Computed effects of sequential mutations in a 65-residue minibinder against bacterial ribosomal protein bL9

Target, large ribosomal subunit protein bL9 (possibly one domain of it): MKLILQEKVANLGNIGDQVVVKPGYARNFLLPLGKAVPATPEHIAEFEKQRAELEKAAAELLAKAKARAKKLEDKSFKITANASDEGRLFGSIGPREIAQAITEAGIEIEKREVDLSQGPIRQVGEYEVPLRLHTDVSVNVKIEVAPENSNS
Starting binder: SPAGFAERAYERLKKEDPEAAKEVKKERERVKRKGYSPYFAMLAIIELLKGKGFSDEFIEEIRNQ

Predicted structure:
């Protein structure tokens, strides 16, 4: 019985492989569990269509993330906050505040995309903050946290 | 396993990122209507999560449940 694999099957093959198996193995294991389908022209065409749709969608998401990263390269964003004379913030700056500042500057960023693994910012200063726009696309931006009560 | 990936992703996200959770639910319904295999349905959700900037570690945790 000729099948097309819908997933990796140990000692048989990988997704998309066309394999020939004993009919009992197909009818009692591979087919009922959805691990394979009969290698008909219709099933082969549907597999290739689903592969192509997924590959196209993935490529589009990656390209959009790379374009956003390019717009963010070498950018700086300023956030003002209340601070003591020693520069300690009375509150903190988290991913939401950073995402809002960048979005208000014209580049849409969601708080999820802001990586503050070291925790919120609690001191005035300059920070390099990674933005994760895609699993495979990251860009660092500069965040200047300045006192609101400064003369400028 | 591919089966149930979208549900596990939804449960992980619904409290901390409800917008992402809604998008996972939408994508699950979309791929179900298109008749995607369980494996391609899982890959579609993985690509959605990748596009939102979730880490490989986060995605692998859901995959391995």
């Amino acid at each position: 019985m000729k099948l097309i694999l819908q997933e990796k099957v140990a000692n048989l093959g990988n997704i998309g492989d066309q394999v020939v198996v004993k009919p009992g193995y197909a009818r009692n294991f591979l087919l009922p569990l959805g691990k394979a389908v009969p290698a008909t022209p219709e099933h082969i065409a549907e597999f290739e269509k689903q592969r192509a749709e997924l590959e196209k969608a993935a490529a589009e998401l990656l390209a959009k993330a790379k374009a956003r990263a390019k717009k963010l390269e070498d950018k700086s964003f300023k956030i003002t906050a209340n601070a003591s004379d020693e520069g300690r913030l009375f509150g903190s700056i988290g991913p939401r505040e950073i995402a809002q500042a960048i979005t208000e500057a014209g580049i849409e960023i969601e708080k999820r995309e802001v990586d503050l693994s070291q925790g919120p910012i609690r001191q005035v200063g300059e920070y390099e903050v990674p933005l994760r726009l895609h699993t495979d696309v990251s860009v660092n931006v500069k965040i200047e946290v300045a006192p609101e009560n400064s003369n400028s | 396993s591919p089966a149930g990936f979208a549900e596990r992703a939804y449960e992980r996200l619904k409290k901390e990122d409800p917008e992402a959770a809604k998008e996972v639910k939408k994508e699950r319904e979309r791929v179900k209507r298109k008749g995607y295999s369980p494996y391609f349905a899982m890959l579609a959700i993985i690509e959605l999560l990748k596009g939102k900037g979730f880490s490989d570690e986060f995605i692998e945790e859901i995959r391995n449940q």

The target is a bacterial protein of the large ribosomal subunit. All structures and outcomes here are computed; none has been tested in the laboratory, so whether any design really binds is unknown.

The site on the target centers on a helix bearing F47, Q50, R51, E53, L54, A57, A58 and L61. Beside it lie R112 and E113 on another helix, the strand residues R132, L133 and H134, and the loop residues Q6, I15, T135 and D136. The surface is therefore mixed: a greasy strip around F47 and L54, flanked by charged and polar groups. The starting binder meets it mainly through helix 3 and the loops at either end, with D17 and K34 adding charged contacts. Each step below is compared with the incumbent, the best design so far, which at first is the starting binder.

Step 1. The mutation K34Y, at the end of binder helix 2, is predicted to be deleterious, and the incumbent stays. K34 forms a salt bridge with target E53; Y34 makes no lasting contact with the target. The likely reason is charge: tyrosine cannot replace lysine's positive partner for the acidic E53.

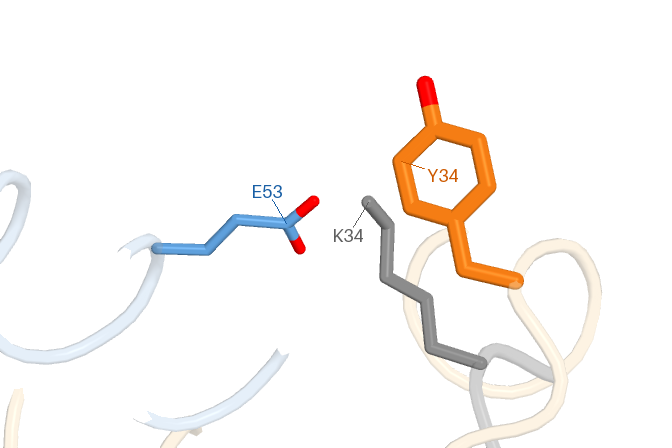
Close-up of K34Y with target residue E53; old side chain gray, new one orange, target blue. The close-ups each come from a single predicted structure, whose polar contacts are dashed; the text goes by what most predictions agree on, which may be fewer bonds.

Step 2. S37N + G53Q changes two binder loops, one at each end of helix 3. The pair brings a large predicted loss, so the incumbent is kept. S37 gives a backbone H-bond to target Q50, while G53 lies lightly against R132, L133, H134 and T135. Neither new residue is placed reliably by the model. Glutamine is much bulkier than glycine and may crowd this spot, but the two mutations are not separated.

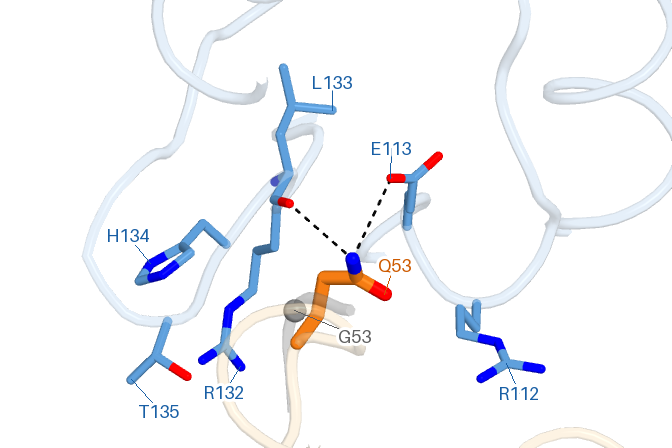
Close-up of G53Q with target residues R112, E113, R132, L133, H134 and T135.

Step 3. F40Q + F54T replaces two binder aromatics, one in helix 3 and one in the loop after it. Predicted affinity is far lower, and neither mutation is carried forward. F40 packs against target I15, F47, Q50, R51 and L54; F54 packs against R112 and makes a backbone H-bond to T135. The new side chains have no dependable modelled position. Both are smaller or more polar than phenylalanine, which probably costs nonpolar contact, though the share of each is unknown.

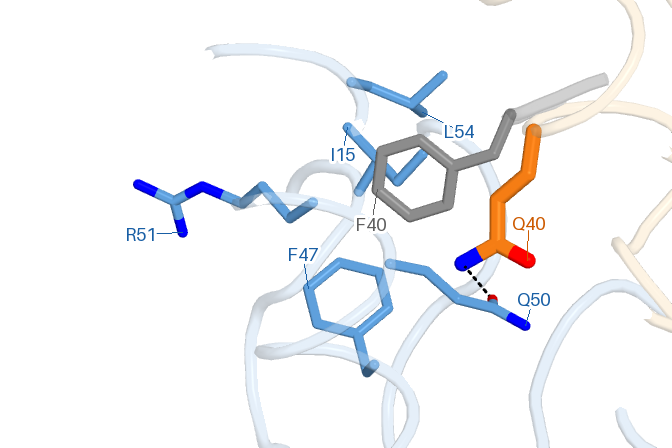
Close-up of F40Q with target residues I15, F47, Q50, R51 and L54.

Step 4. Y36F, in the loop before binder helix 3, is predicted to be neutral, and the incumbent remains. Y36 packs on target Q50 and H-bonds to E53. F36 loses that H-bond but packs on both residues, while binder R30 gains a salt bridge with E53. The retained aromatic ring, together with the new salt bridge, may offset the missing hydroxyl.

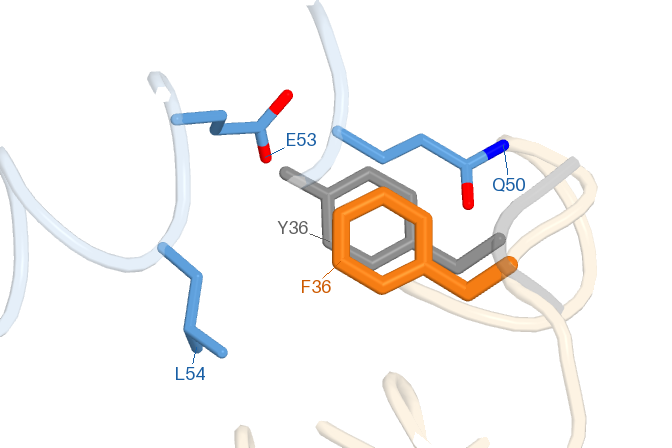
Close-up of Y36F with target residues Q50, E53 and L54.

Step 5. A20W + Y36A enlarges a side chain in binder helix 2 and shrinks one in the loop before helix 3. The combination is predicted to be deleterious and is not adopted. A20 only grazes target R112, whereas Y36 packs on Q50 and H-bonds to E53. The model gives no trustworthy position for W20 or A36. Alanine has neither ring nor hydroxyl to maintain the Y36 contacts, a plausible source of loss, but W20 may also contribute.

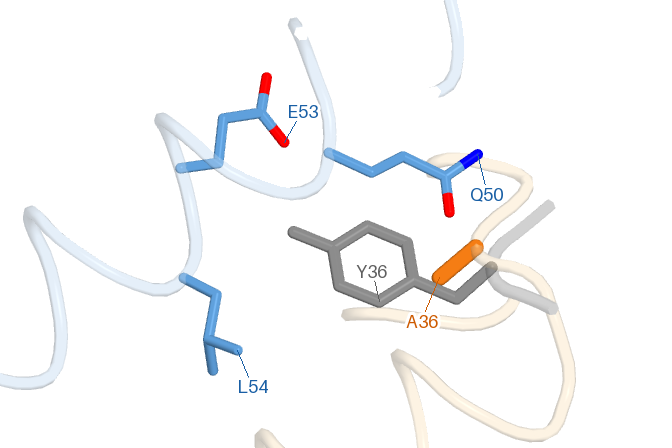
Close-up of Y36A with target residues Q50, E53 and L54.

Step 6. With Y36I + F40Q, two neighboring binder aromatics are replaced together. The predicted loss is large; the incumbent is unchanged. Y36 contributes packing on Q50 and an H-bond to E53, and F40 covers target I15, F47, Q50, R51 and L54. Where I36 and Q40 would sit is uncertain. Losing both aromatic rings probably weakens the center of the interface, but this step cannot divide the effect between them.

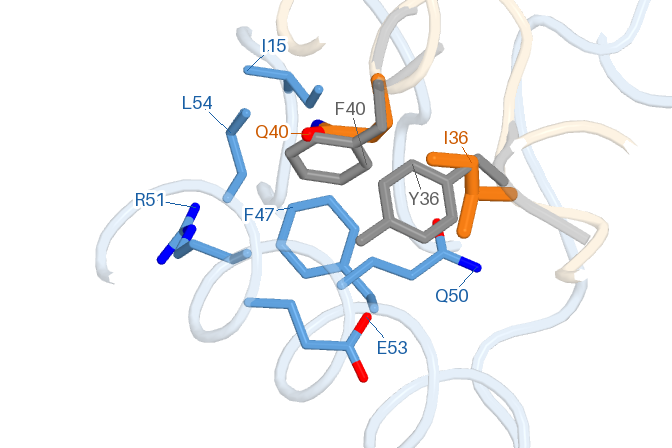
Close-up of F40Q and Y36I, laid onto the earlier design's pose, with target residues I15, F47, Q50, R51, E53 and L54.

Step 7. S37T + K52A alters the binder loop before helix 3 and the far end of that helix. Together they are predicted to be neutral and are not carried forward. T37 touches target Q6 and Q50 only lightly, without S37's backbone H-bond to Q50. A52 keeps the backbone H-bond to R112 and packs on it, while removing a lysine whose positive charge lies near that arginine. Binder D56 also gains packing on T135. Relief of like charge may balance the lost H-bond.

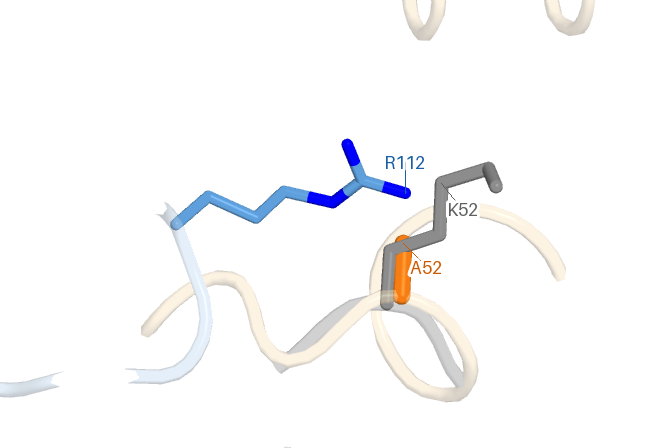
Close-up of K52A with target residue R112.

Step 8. F40H, in the middle of the binder's contact helix, is predicted to be deleterious, leaving the incumbent in place. H40 still packs on target F47, Q50 and L54 and adds an H-bond to Q50, but F40's packing on I15 and R51 is gone. Elsewhere, binder Y39 gains packing on Q6. Histidine is aromatic but more polar than phenylalanine, so it probably suits this greasy patch less well.

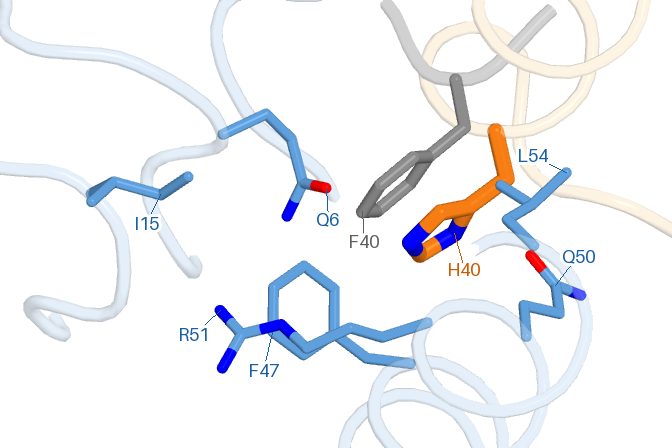
Close-up of F40H with target residues Q6, I15, F47, Q50, R51 and L54.

Step 9. K50Q + K52L replaces two lysines near the end of binder helix 3. The pair is predicted to be beneficial, and both mutations enter the new incumbent. Q50 keeps K50's backbone-to-backbone H-bond with target T135 and its packing there. L52 likewise keeps the backbone H-bond to R112 and the packing on it, but no longer places a positive charge beside that arginine. Easing this repulsion is a likely benefit, even though S37 loses its backbone H-bond to Q50.

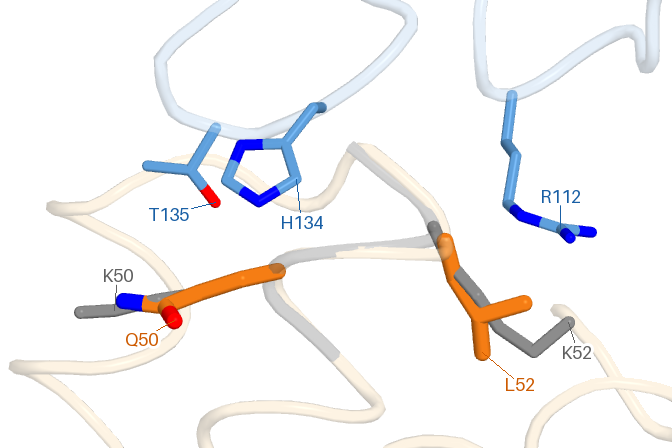
Close-up of K50Q and K52L with target residues R112, H134 and T135.

Step 10. Y36T + S37N changes adjacent residues in the binder loop before helix 3. Predicted affinity falls sharply, and the incumbent holds. Y36 now packs on target Q50 and L54 and H-bonds to E53; S37 only brushes Q6 and Q50. Neither T36 nor N37 receives a reliable modelled position. Threonine lacks tyrosine's aromatic bulk, which may matter, but N37 could share the blame.

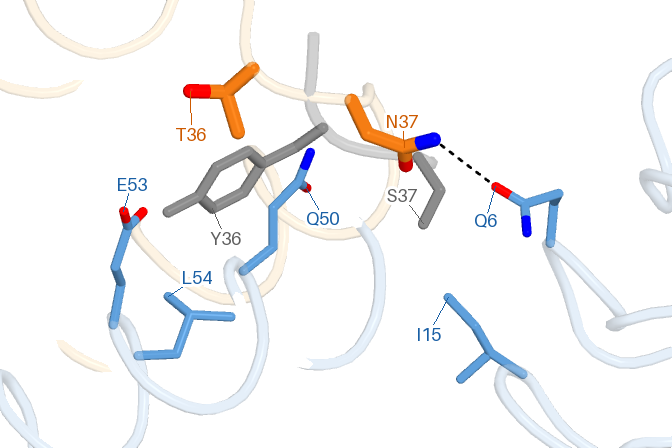
Close-up of Y36T and S37N with target residues Q6, I15, Q50, E53 and L54.

Step 11. Q50K, near the end of binder helix 3, is predicted to be neutral, so Q50 stays in the incumbent. K50 retains the backbone-to-backbone H-bond with target T135 and the packing on it. This also restores the starting residue beside L52. Since little is lost, L52 probably accounts for much of the gain in step 9.

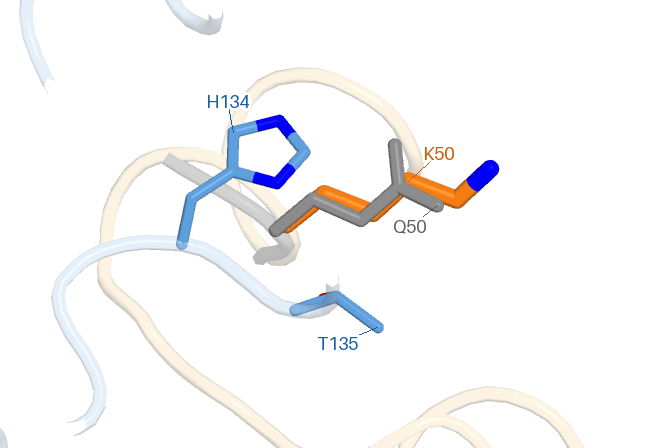
Close-up of Q50K with target residues H134 and T135.

Step 12. Y36W + A44P modifies the binder loop before helix 3 and a position within that helix. The result is a large predicted loss, and neither mutation is kept. Y36 packs on target Q50 and L54 and H-bonds to E53, while A44 only skims L54. The model places neither replacement with confidence. Proline is poorly suited to the interior of a helix and may disturb the whole contact surface, but W36 is not tested apart from it.

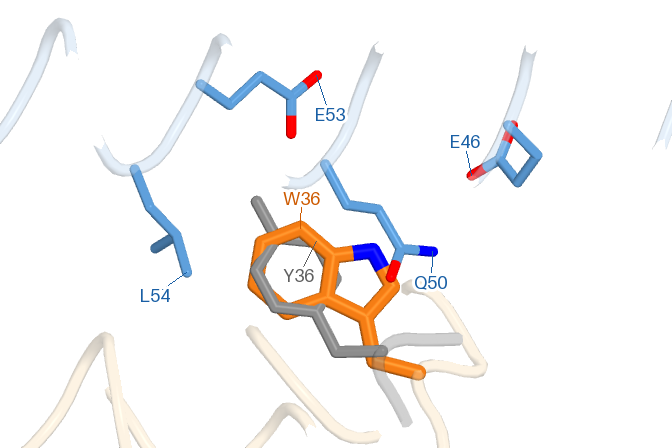
Close-up of Y36W, laid onto the earlier design's pose, with target residues E46, Q50, E53 and L54.

Step 13. L43K + I59L introduces a charge in binder helix 3 and a subtle change of shape in helix 4. The pair is predicted to be neutral and is not adopted. Both L43 and K43 pack on target L54, and residue 59 stays in slight contact with T135 either way. Lysine's long carbon chain can plausibly cover L54 much as leucine does.

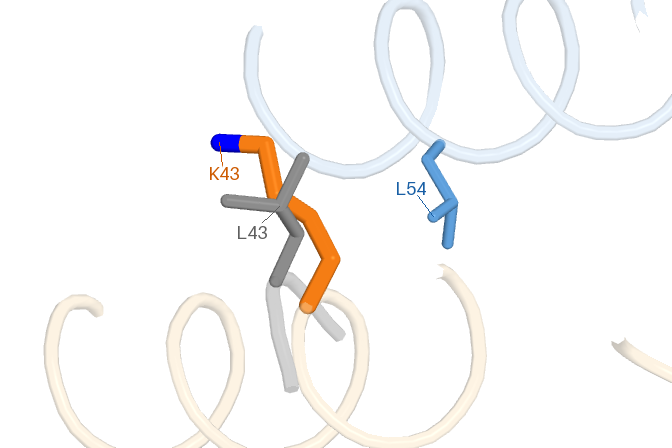
Close-up of L43K with target residue L54.

Step 14. Q50L, near the end of binder helix 3, is predicted to be strongly deleterious, and the incumbent stays. Q50 packs on target T135 and shares a backbone-to-backbone H-bond with it; L50 has no dependable placement. Leucine lacks a polar end, which may suit this edge of the site poorly, but the contacts do not establish the cause.

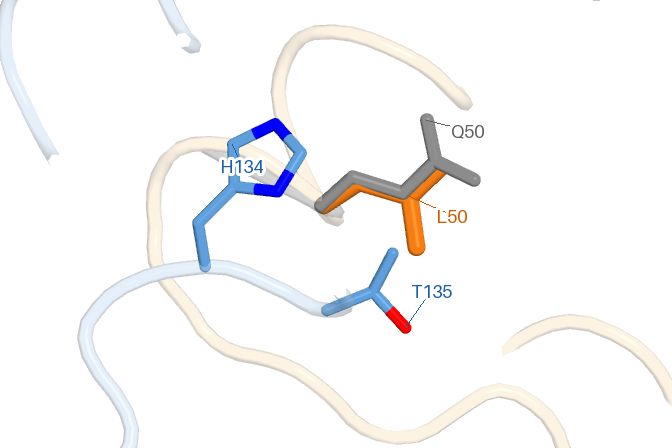
Close-up of Q50L with target residues H134 and T135.

Step 15. D17S + I59L changes a binder loop near target R112 and a residue in helix 4. Predicted affinity is lower, and the incumbent is retained. D17 forms a salt bridge with R112, whereas S17 merely touches it. Residue 59 keeps its faint contact with T135. Loss of the negative charge opposite R112 is the likelier cause, since I59L also appears in the neutral pair of step 13.

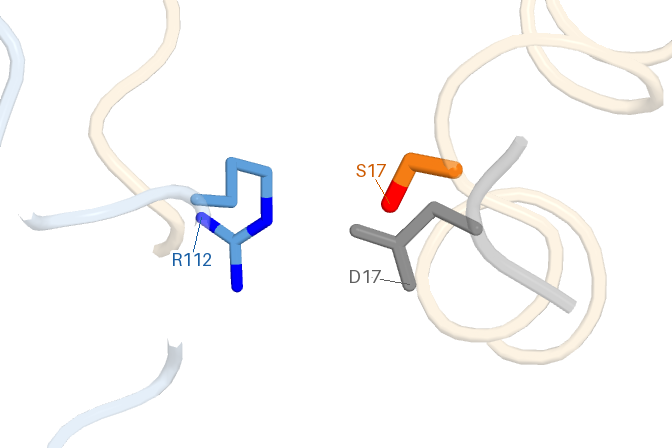
Close-up of D17S with target residue R112.

Step 16. A44Y + S55A enlarges a residue in binder helix 3 and trims one in the loop before helix 4. It brings a large predicted loss and is not carried forward. Y44 packs on target L54, which A44 scarcely reaches, but G35 loses its backbone H-bond to Q50 and Y36 its packing on L54. A55 gives up S55's light contact with R132 and T135. The extra tyrosine contact does not compensate, and the two mutations remain unseparated.

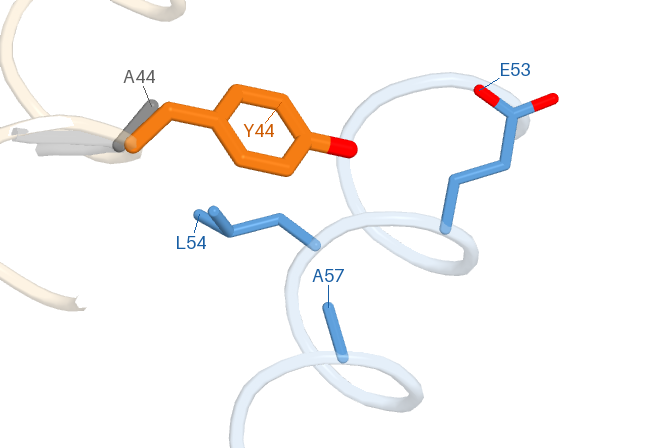
Close-up of A44Y with target residues E53, L54 and A57.

Step 17. A44F, at the same position in binder helix 3, is predicted to be beneficial and joins the new incumbent. F44 packs on target E53, L54 and A57, where A44 only grazes L54. Y36 gains packing on E53 and S37 a backbone H-bond to Q50; in exchange, G35 loses its backbone H-bond to Q50, and Y36 and E47 lose packing on L54. A large nonpolar ring probably covers this part of the target helix better than alanine's small methyl.

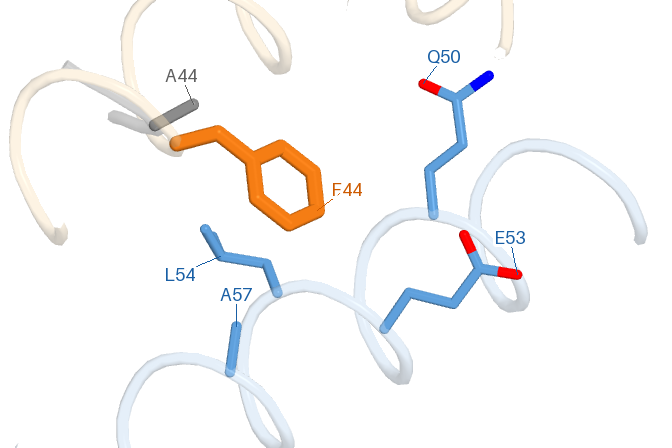
Close-up of A44F with target residues Q50, E53, L54 and A57.

Step 18. F40Y + E47D makes two conservative changes in binder helix 3. Even so, the predicted loss is large, and the incumbent stands. Y40 keeps packing on target F47, Q50, R51 and L54 but not I15; D47 still packs on A58, while F44 loses A57. These modest shifts do not fully explain the size of the effect, nor show which mutation causes it.

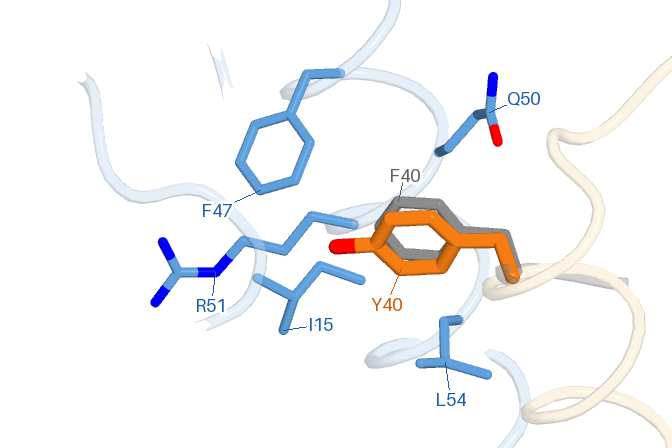
Close-up of F40Y with target residues I15, F47, Q50, R51 and L54.

Step 19. A6G + Q50K combines a change in a binder loop away from the target with one near the end of helix 3. The pair is predicted to be beneficial, and both mutations are carried forward. Residue 6 touches nothing on the target before or after, and K50 repeats Q50's contacts with T135. Binder D56 gains packing on T135, though its negative charge lies near D136. The contacts do not clearly explain the gain; Q50K alone is neutral in step 11, but there residue 44 is still alanine.

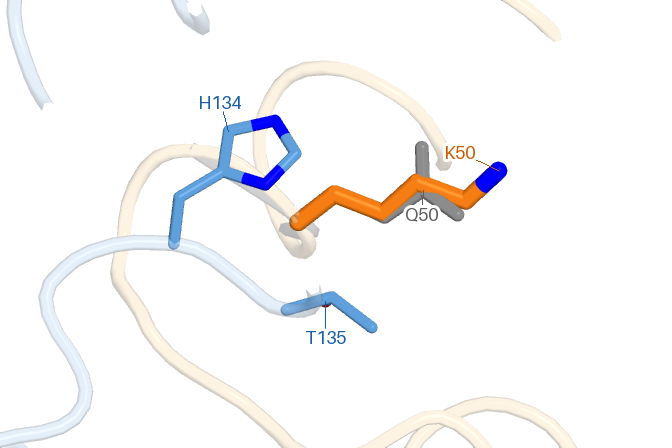
Close-up of Q50K with target residues H134 and T135.

The step 19 design is the overall best, with a large predicted gain over the start. It differs from the starting binder at G6, F44 and L52; position 50 is lysine again.

Final binder: SPAGFGERAYERLKKEDPEAAKEVKKERERVKRKGYSPYFAMLFIIELLKGLGFSDEFIEEIRNQ

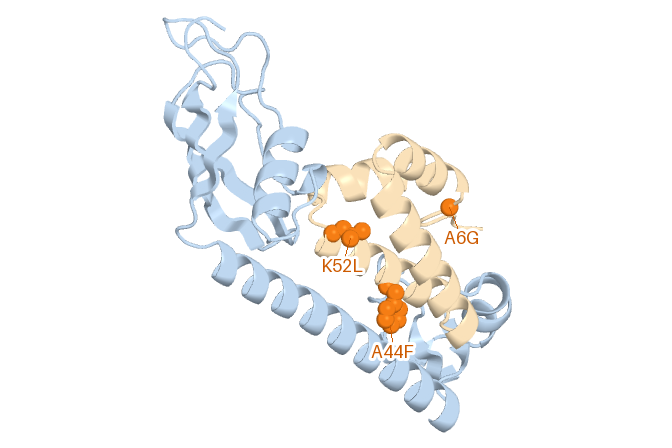
The whole final complex, target pale blue and binder pale orange, with side chains that differ from the start as orange spheres.

What the predictions favor is an aromatic, largely nonpolar face on binder helix 3, set against the target helix from F47 to A58. Phenylalanine is the best residue tried at position 40: histidine alone is worse, and glutamine and tyrosine appear only in losing pairs. Position 44 favors phenylalanine over alanine; tyrosine and proline fare badly there, but each has a partner mutation. Position 36 appears to want an aromatic ring, with tyrosine and phenylalanine about equal. Alanine, isoleucine, threonine and tryptophan all occur in losing pairs, so their individual costs are unsettled.

Around target R112, the predictions favor a negative charge at position 17 and a nonpolar side chain at position 52 rather than another positive one. At position 50, lysine and glutamine are both tolerated beside T135, while leucine is strongly disfavored. K34 helps the starting design, probably through E53, but that salt bridge is absent from the final interface, so its later value is uncertain. Position 43 tolerates leucine or lysine against L54. The loop positions 37 and 53 call for caution: asparagine at 37 and glutamine at 53 appear only in strongly losing combinations, never alone.